Scientist: Which surface of the target does this binder cover?

Colleague: An exposed strand edge and the helices beside it, on 3-methyl-2-oxobutanoate hydroxymethyltransferase from Hyphomicrobiales. The structures and binding outcomes discussed here all come from computational prediction, not measurement.

Scientist: The target sequence is: MQSESAKMTTAHEAGYRVQYANSKPRAAKVIALDPASAEIVEEISKKQWNGAAFFTSLAFTAEGSPGAGGGDLKAWLKDLAGRTMDLVAEVEHSDFVVVITTTGADARAVSVIADACALFNKSLVGLIVPGHDDSDAATTESMKYLRPYTRMLVIASGTDYIEAMLTALRA

The starting design, a 63-residue minibinder, is: EPPPPFPFDVELFIDVKSPEDLELGRDVIRFFKEELERDEDVKRFNIEIRDREGRVYDFRLRR

Predicted complex (target, then binder):
């Protein structure tokens, strides 16, 4: 059928396809800004992900841990197992960052996350989804929090797209 | 006084400040275009793109 030369070419093509067919995963850091968003992130995290990691932003302090050094920006995340993670370190090791908030929730933490993204020139993607208060006024308020800091902002009337969008972004 | 209505089922804003933003933004735009073609429940869609000079372009779909 085929020569050894053709067989080597086929193996080379197969190796090339394996390297690119699974796509290079992006190290997405997905951060829920409020309790309703944390429930969404917890549900989404149950799927298989190649590079995505999931967190909540329950509290930020000016000084989170003794001995963390003299850095100007100190903030903490919780992963879904409840472990405390350093926001700046997680953003540094990301390819991009996603924040999720629900309408009507307090999204002020986005500014601290945006500061971390700016330190390393990382893209910050914002997702605004319907919350308990999904009025036009609440939606506009959520947009005012996120729009100044996000390079991409999605405002959607549902949550069904989040998992598929992250998959399409190679998270 | 009532606030202005929020007219879109999906609204996408993209600020391109770096080549990395362009690559990621291209992927996001492609995803939503494909989803919008498949999902007839989405009645309104708006994409707003801001270039590095701050100029704004928008594209709208209504059904």
């Amino acid at each position: 059928m085929q020569s050894e030369s053709a067989k080597m070419t086929t193996a080379h093509e197969a190796g090339y396809r394996v390297q690119y067919a699974n796509s290079k995963p992006r190290a997405a850091k997905v951060i829920a800004l409020d309790p309703a968003s944390a429930e969404i992130v917890e549900e989404i995290s149950k799927k298989q992900w190649n590079g995505a990691a999931f967190f909540t932003s329950l509290a930020f302090t000016a000084e989170g841990s003794p001995g963390a050094g003299g850095g100007d920006l100190k903030a903490w995340l919780k992963d879904l197992a409840g472990r405390t993670m350093d926001l700046v370190a997680e953003v540094e090791h990301s390819d991009f960052v996603v924040v999720i908030t629900t309408t009507g929730a307090d999204a002020r933490a986005v500014s601290v996350i945006a500061d971390a993204c700016a330190l390393f020139n990382k893209s910050l993607v914002g997702l605004i989804v319907p919350g308990h208060d999904d009025s036009d006024a609440a939606t506009t308020e959520s947009m005012k929090y996120l729009r100044p800091y996000t390079r991409m902002l999605v405002i959607a009337s549902g949550t069904d797209y989040i998992e598929a969008m992250l998959t399409a972004l190679r998270a | 006084e009532p606030p202005p209505p929020f007219p879109f089922d999906v609204e996408l804003f993209i600020d391109v400040k770096s080549p990395e933003d362009l690559e990621l933004g291209r992927d996001v735009i492609r995803f939503f275009k494909e989803e919008l073609e498949r999902d007839e429940d989405v009645k309104r869609f708006n994409i707003e793109i801001r270039d590095r000079e701050g100029r704004v372009y928008d594209f709208r779909l209504r059904r």

How do they meet?

Colleague: The binder's first strand pairs with the target's, from R151 to S157, while its helix lies against target residues including Y161, M165 and L169. Each variant is compared with the parent sequence, the best design up to that point.

Scientist: Is D9H with V10I an improvement or a regression?

Colleague: A predicted regression. In the parent's first strand, D9 makes a backbone hydrogen bond to target S157, and V10 rests against target Y161. The variant has no reliable placement, so neither swap can be singled out.

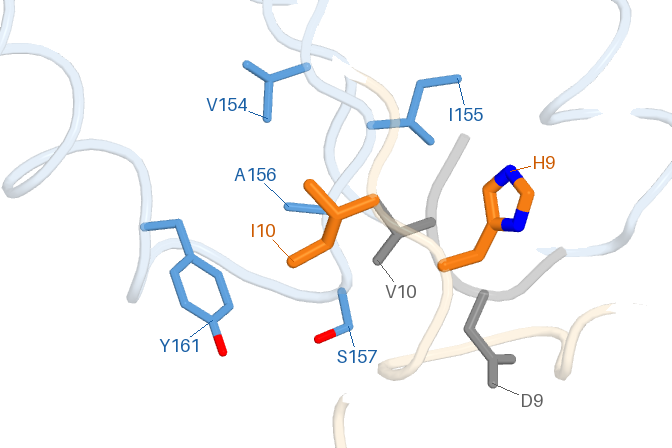
D9H and V10I near target S157 and Y161, with old side chains gray, new ones orange and target residues blue. Only one of the repeated predictions is pictured each time, with dashes for its possible hydrogen bonds; the text goes by what most predictions agree on, which may be fewer bonds.

Scientist: Where do F8M and E11M land?

Colleague: Above the parent in predicted binding, so both carry forward. Binder position 11 keeps its backbone bond to target I155, and methionine adds side-chain contact with it, plausibly suiting that nonpolar neighbour better than glutamate. Position 8 makes no lasting contact either way, and binder D39 loses its hydrogen bond to target Y161. The swaps share the credit.

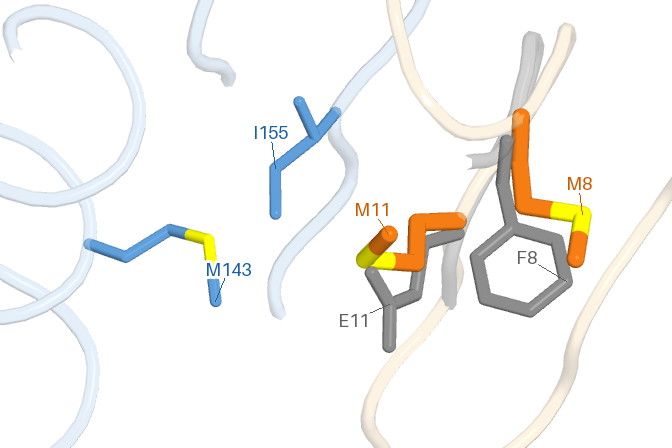
E11M and F8M, with target M143 and I155.

Scientist: Do P5F, E23R and F31Y make a better or worse binder?

Colleague: A much worse one, by prediction. Binder F31, on the helix, lies against target Y161, A164, M165 and A168. Tyrosine keeps only A168, and the binder shifts, perhaps because the hydroxyl suits this nonpolar patch poorly. The other swaps give up only glancing contacts, but may contribute.

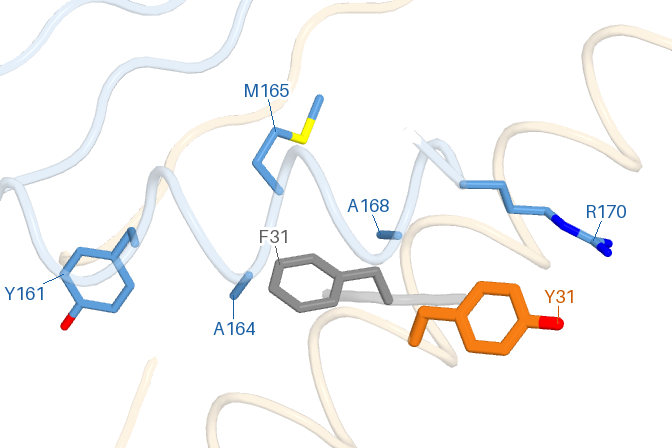
F31Y beside target Y161, A164, M165 and A168.

Scientist: Is D9H with S18T favourable?

Colleague: It is predicted to be strongly unfavourable, with no dependable docking. In the parent, D9 pairs with target S157, and loop residue S18 just brushes target N121 and R151. D9H recurs in a losing variant, but histidine could make the same backbone bond, so the contacts leave the cause open.

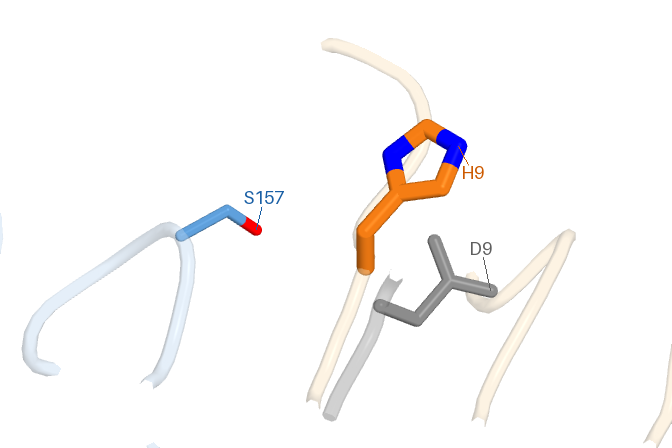
D9H beside target S157.

Scientist: How would the binder fare with M11I, I14K and K17I?

Colleague: Likely far worse, with no trustworthy pose. The parent's M11, I14 and K17 touch target I155, M152 and R151 respectively. Putting a charge against nonpolar M152 is one possible cause.

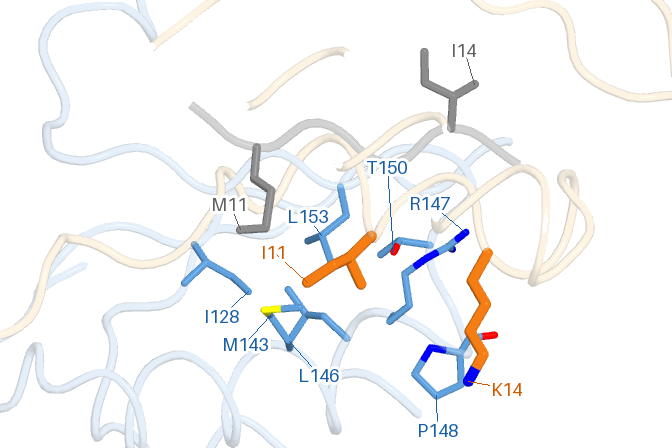
M11I and I14K laid onto the parent's pose, near target M143, R147 and L153.

Scientist: Are F6H, K17E and L24R an improvement?

Colleague: A large predicted regression, and the placement is uncertain. In the parent, loop residues F6 and K17 touch target T139 and I155, and R151, respectively. Its helix residue L24 nestles among target R26, F96, M152 and L169. Arginine there would plausibly bury a charge near another positive one, though the other swaps may matter too.

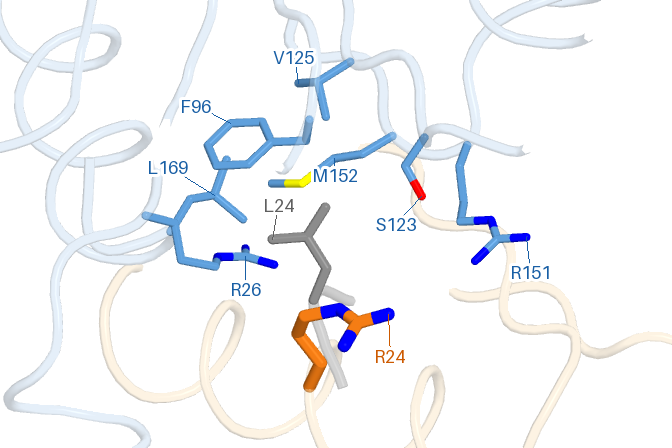
L24R among target R26, F96, M152 and L169.

Scientist: Where does V10I with L12V land?

Colleague: Far below the parent in the prediction. Both strand positions only graze the target beforehand. Now I10 meets target Y161 and V12 meets target M152 and V154, but the binder shifts. Its M11 loses side-chain contact with target I155, and its D21 loses a hydrogen bond to target S123. Even conservative swaps may disturb how the strand sits.

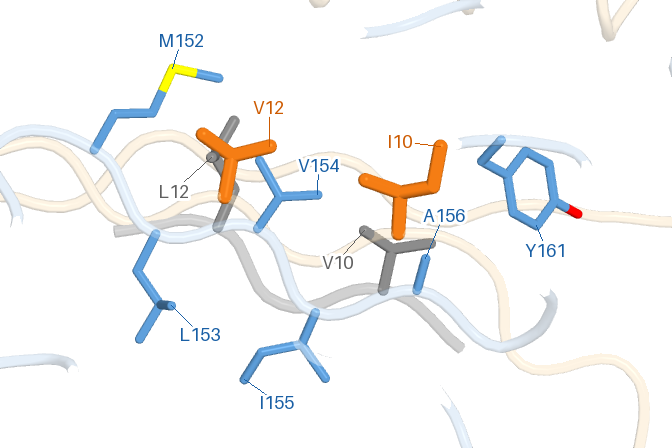
V10I and L12V beside target M152, V154 and Y161.

Scientist: Better or worse with V10S, D15Q and D27M?

Colleague: Much worse, as modelled, without a settled pose. The parent's D15 bonds to the backbone of target R151, and its helix residue D27 forms salt bridges with target R26 and R170. Methionine cannot replace that charge pairing, and serine makes the lightly contacting position 10 polar. Any of these could contribute.

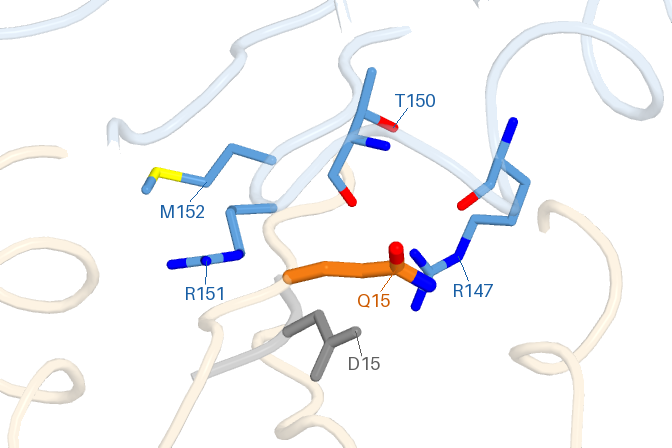
D15Q laid onto the parent's pose, near target R147 and R151.

Scientist: Are L12V, D15Q and R50W favourable?

Colleague: Unfavourable, the prediction says. Tryptophan removes the positive charge that binder R50 holds near target R147, but finds no stable contact, and V12 still only skims the target. Q15 touches target R147, and its backbone pairs with target L153 instead of R151. The strand has slipped by two residues, and the backbone bonds from binder D9 and M11 to their former partners are gone.

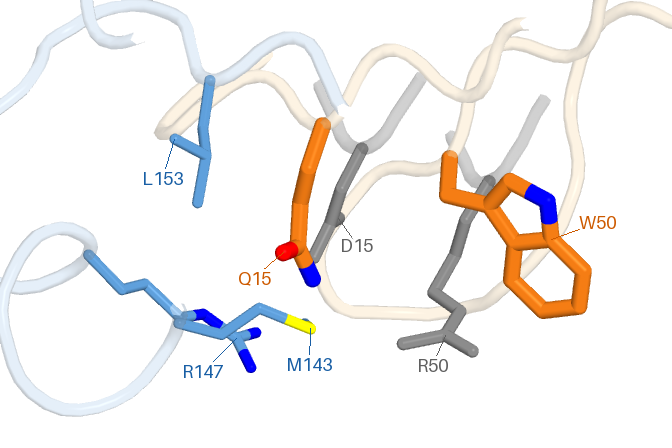
D15Q and R50W near target M143, R147 and L153, with the old binder laid onto the new pose.

Scientist: How would F6L, F13K and D27R fare?

Colleague: Likely far worse, with no credible placement. The parent's F13 sits on its strand against target M143, R147, L153 and I155. Lysine would bring positive charge to that largely nonpolar site, while R27 would face target R26 and R170. Both look repulsive, and F6L also changes a residue touching target T139 and I155.

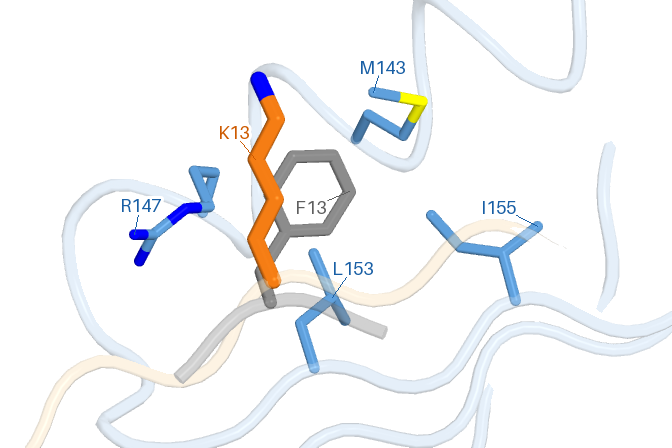
F13K laid onto the parent's pose, among target M143, R147, L153 and I155.

Scientist: Is P2L with P4D an improvement or a regression?

Colleague: A predicted regression. Neither position in the binder's N-terminal tail holds onto the target, before or after. The pose moves and binder D39 regains its bond to target Y161, but the contacts don't explain the decline.

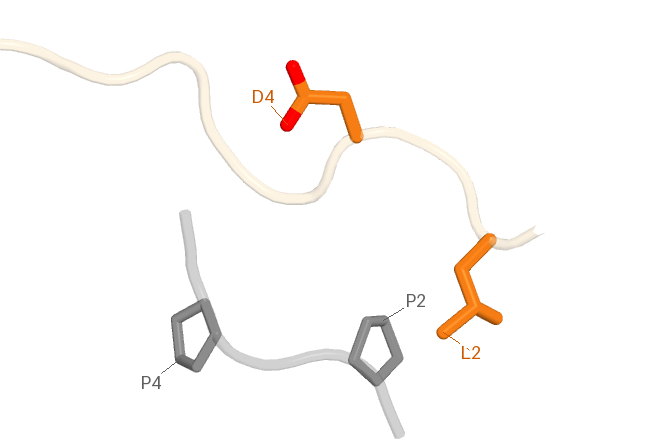
P2L and P4D, with the old binder laid onto the new pose and no target residue close enough to draw.

Scientist: Where do F6Y and L24Y land?

Colleague: Far lower in predicted binding. Y6 leaves target T139 and I155 and merely brushes D136. Y24 keeps target R26 and M152 but loses F96 and L169. The binder shifts, breaking the salt bridge from its D27 to target R26. Tyrosine may be too bulky for leucine's niche.

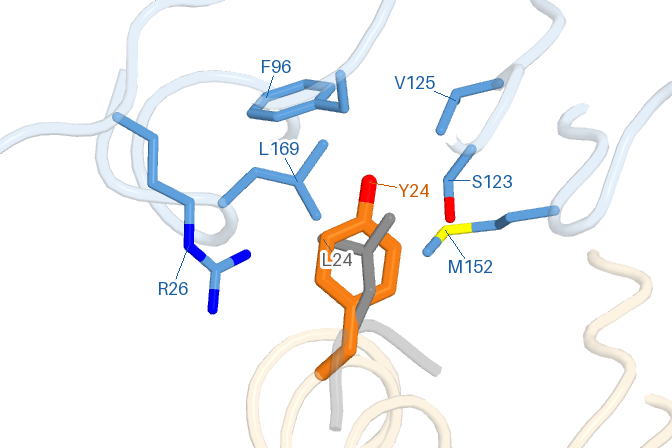
L24Y among target R26, F96, M152 and L169.

Scientist: Do D9Y, D15E and F31Y make it better or worse?

Colleague: Worse, by prediction, and in a different pose. Y9 loses the backbone bond to target S157. E15 gains a salt bridge with target R147, but its backbone pairs with L153 in place of R151. Y31 leaves target Y161 and M165, touching R17, A164, T167 and A168 instead. The new salt bridge apparently doesn't compensate.

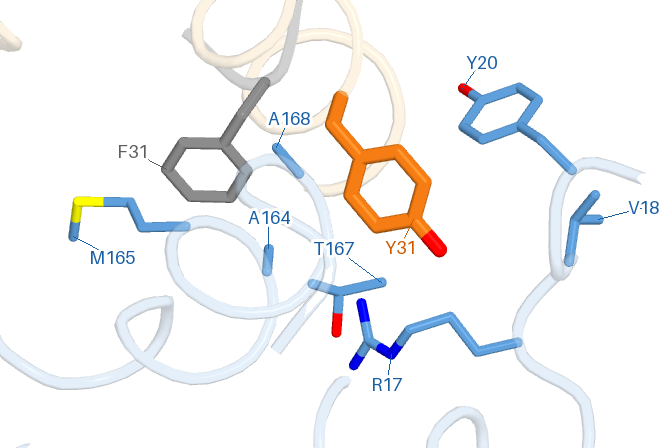
F31Y near target R17, A164, T167 and A168.

Scientist: Is L24V with F31W favourable?

Colleague: Strongly unfavourable in the prediction, with no convincing pose. Valine may fall short of target F96 and L169, which leucine reaches, while tryptophan may crowd phenylalanine's place against target A164 and A168. Their effects can't be separated.

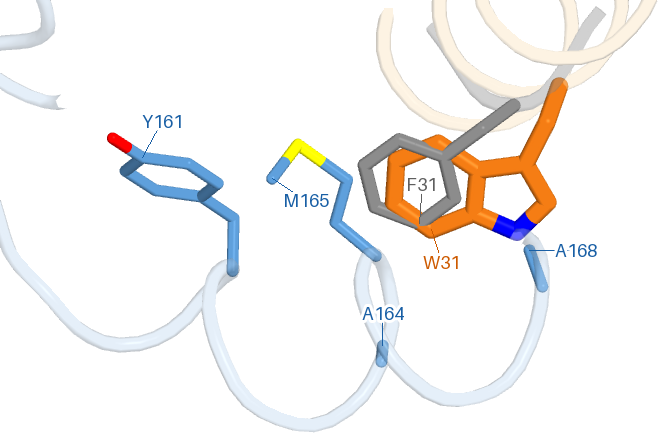
F31W laid onto the parent's pose, beside target Y161, A164, M165 and A168.

Scientist: How would the binder fare with E34R, R38N and D41R?

Colleague: Likely far better, and this becomes the parent sequence. None of the old residues has a lasting target contact, nor do R34 and N38 on the helix. Loop residue R41, however, lies against target D160 and Y161, where a long positive side chain plausibly suits the acid and the ring. Binder M8 now meets target S157, G158 and Y161, although M11 loses its side-chain contact with I155. The gain belongs to the swaps as a group.

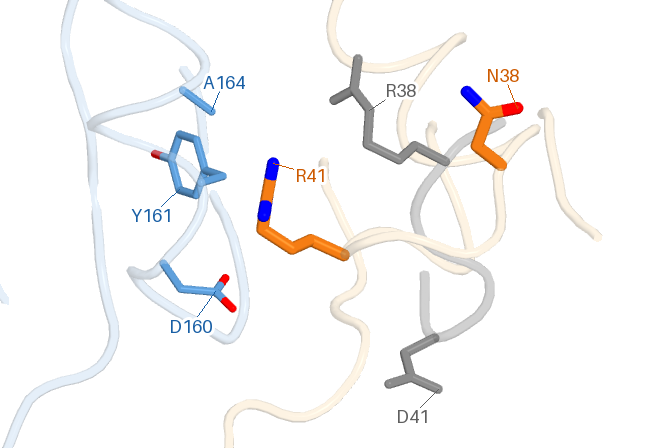
D41R and R38N near target D160, Y161 and A164, with the old binder laid onto the new pose.

Scientist: Is P2L with D15E an improvement?

Colleague: A large predicted regression. Position 2 stays off the target. E15 forms a salt bridge with target R147 and trades its backbone partner R151 for L153. Binder M11 takes over target S157 from D9, and M8 loses S157 and G158. The longer side chain may encourage this slippage.

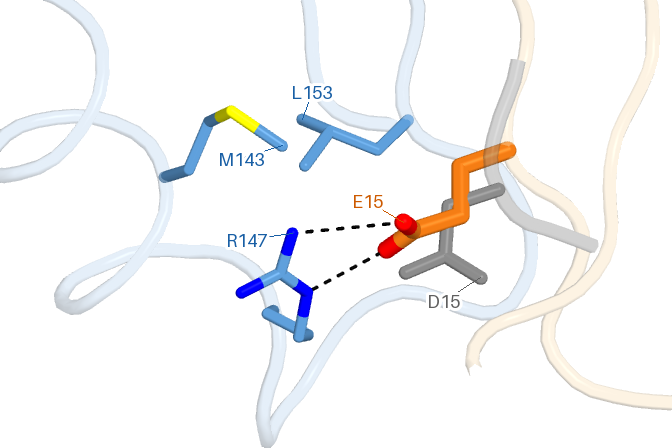
D15E near target M143, R147 and L153, with the old binder laid onto the new pose.

Scientist: Where do L12V, D15E and V56I land?

Colleague: Far below the parent, as computed, and docked differently. Position 12 still makes only light contact, and position 56, on the third strand, nothing lasting. E15 again pairs with target R147 and L153, leaving R151. Every placed variant that lengthens D15 shows this change of backbone partner, although none tests that swap alone.

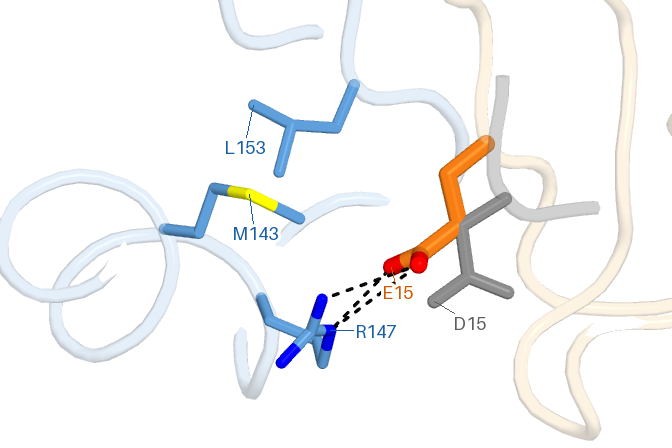
D15E beside target R147 and L153, with the old binder laid onto the new pose.

Scientist: Which design is best overall?

Colleague: The one carrying F8M, E11M, E34R, R38N and D41R. It has a confidently modelled interface and is predicted to bind far better than the start.

Its sequence is: EPPPPFPMDVMLFIDVKSPEDLELGRDVIRFFKRELENDERVKRFNIEIRDREGRVYDFRLRR

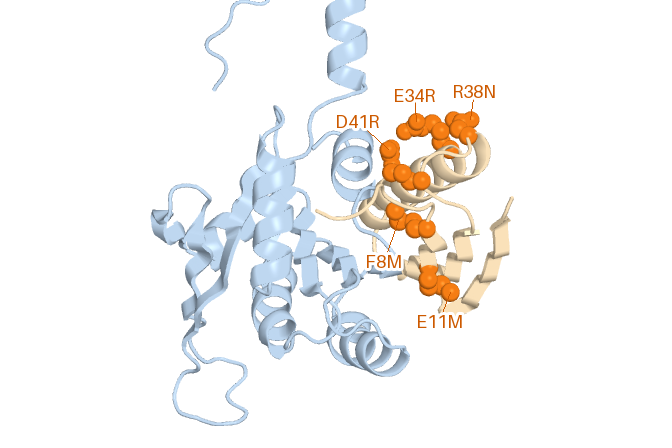
The final complex, with the target pale blue, the binder pale orange and side chains that differ from the start as orange spheres.

Scientist: So what does this target want from a binder?

Colleague: The predictions favor a strand whose positions 9, 11, 13 and 15 pair with target S157, I155, L153 and R151, with a short aspartate at 15. They favor nonpolar side chains: F13 against target M143 and I155, I14 against M152, L24 between F96 and L169, and V28, F31 and F32 along the helix bearing M165. Around the rim, they favor binder acids D21, D27 and E48 facing target arginines, with M8 and R41 beside target Y161.

Since the swaps come in groups, the cautions are inferences. Avoid positive charge at binder positions 13, 14, 24 and 27, resizing L24 or F31, and changes that slide the strand along, even when they add a salt bridge.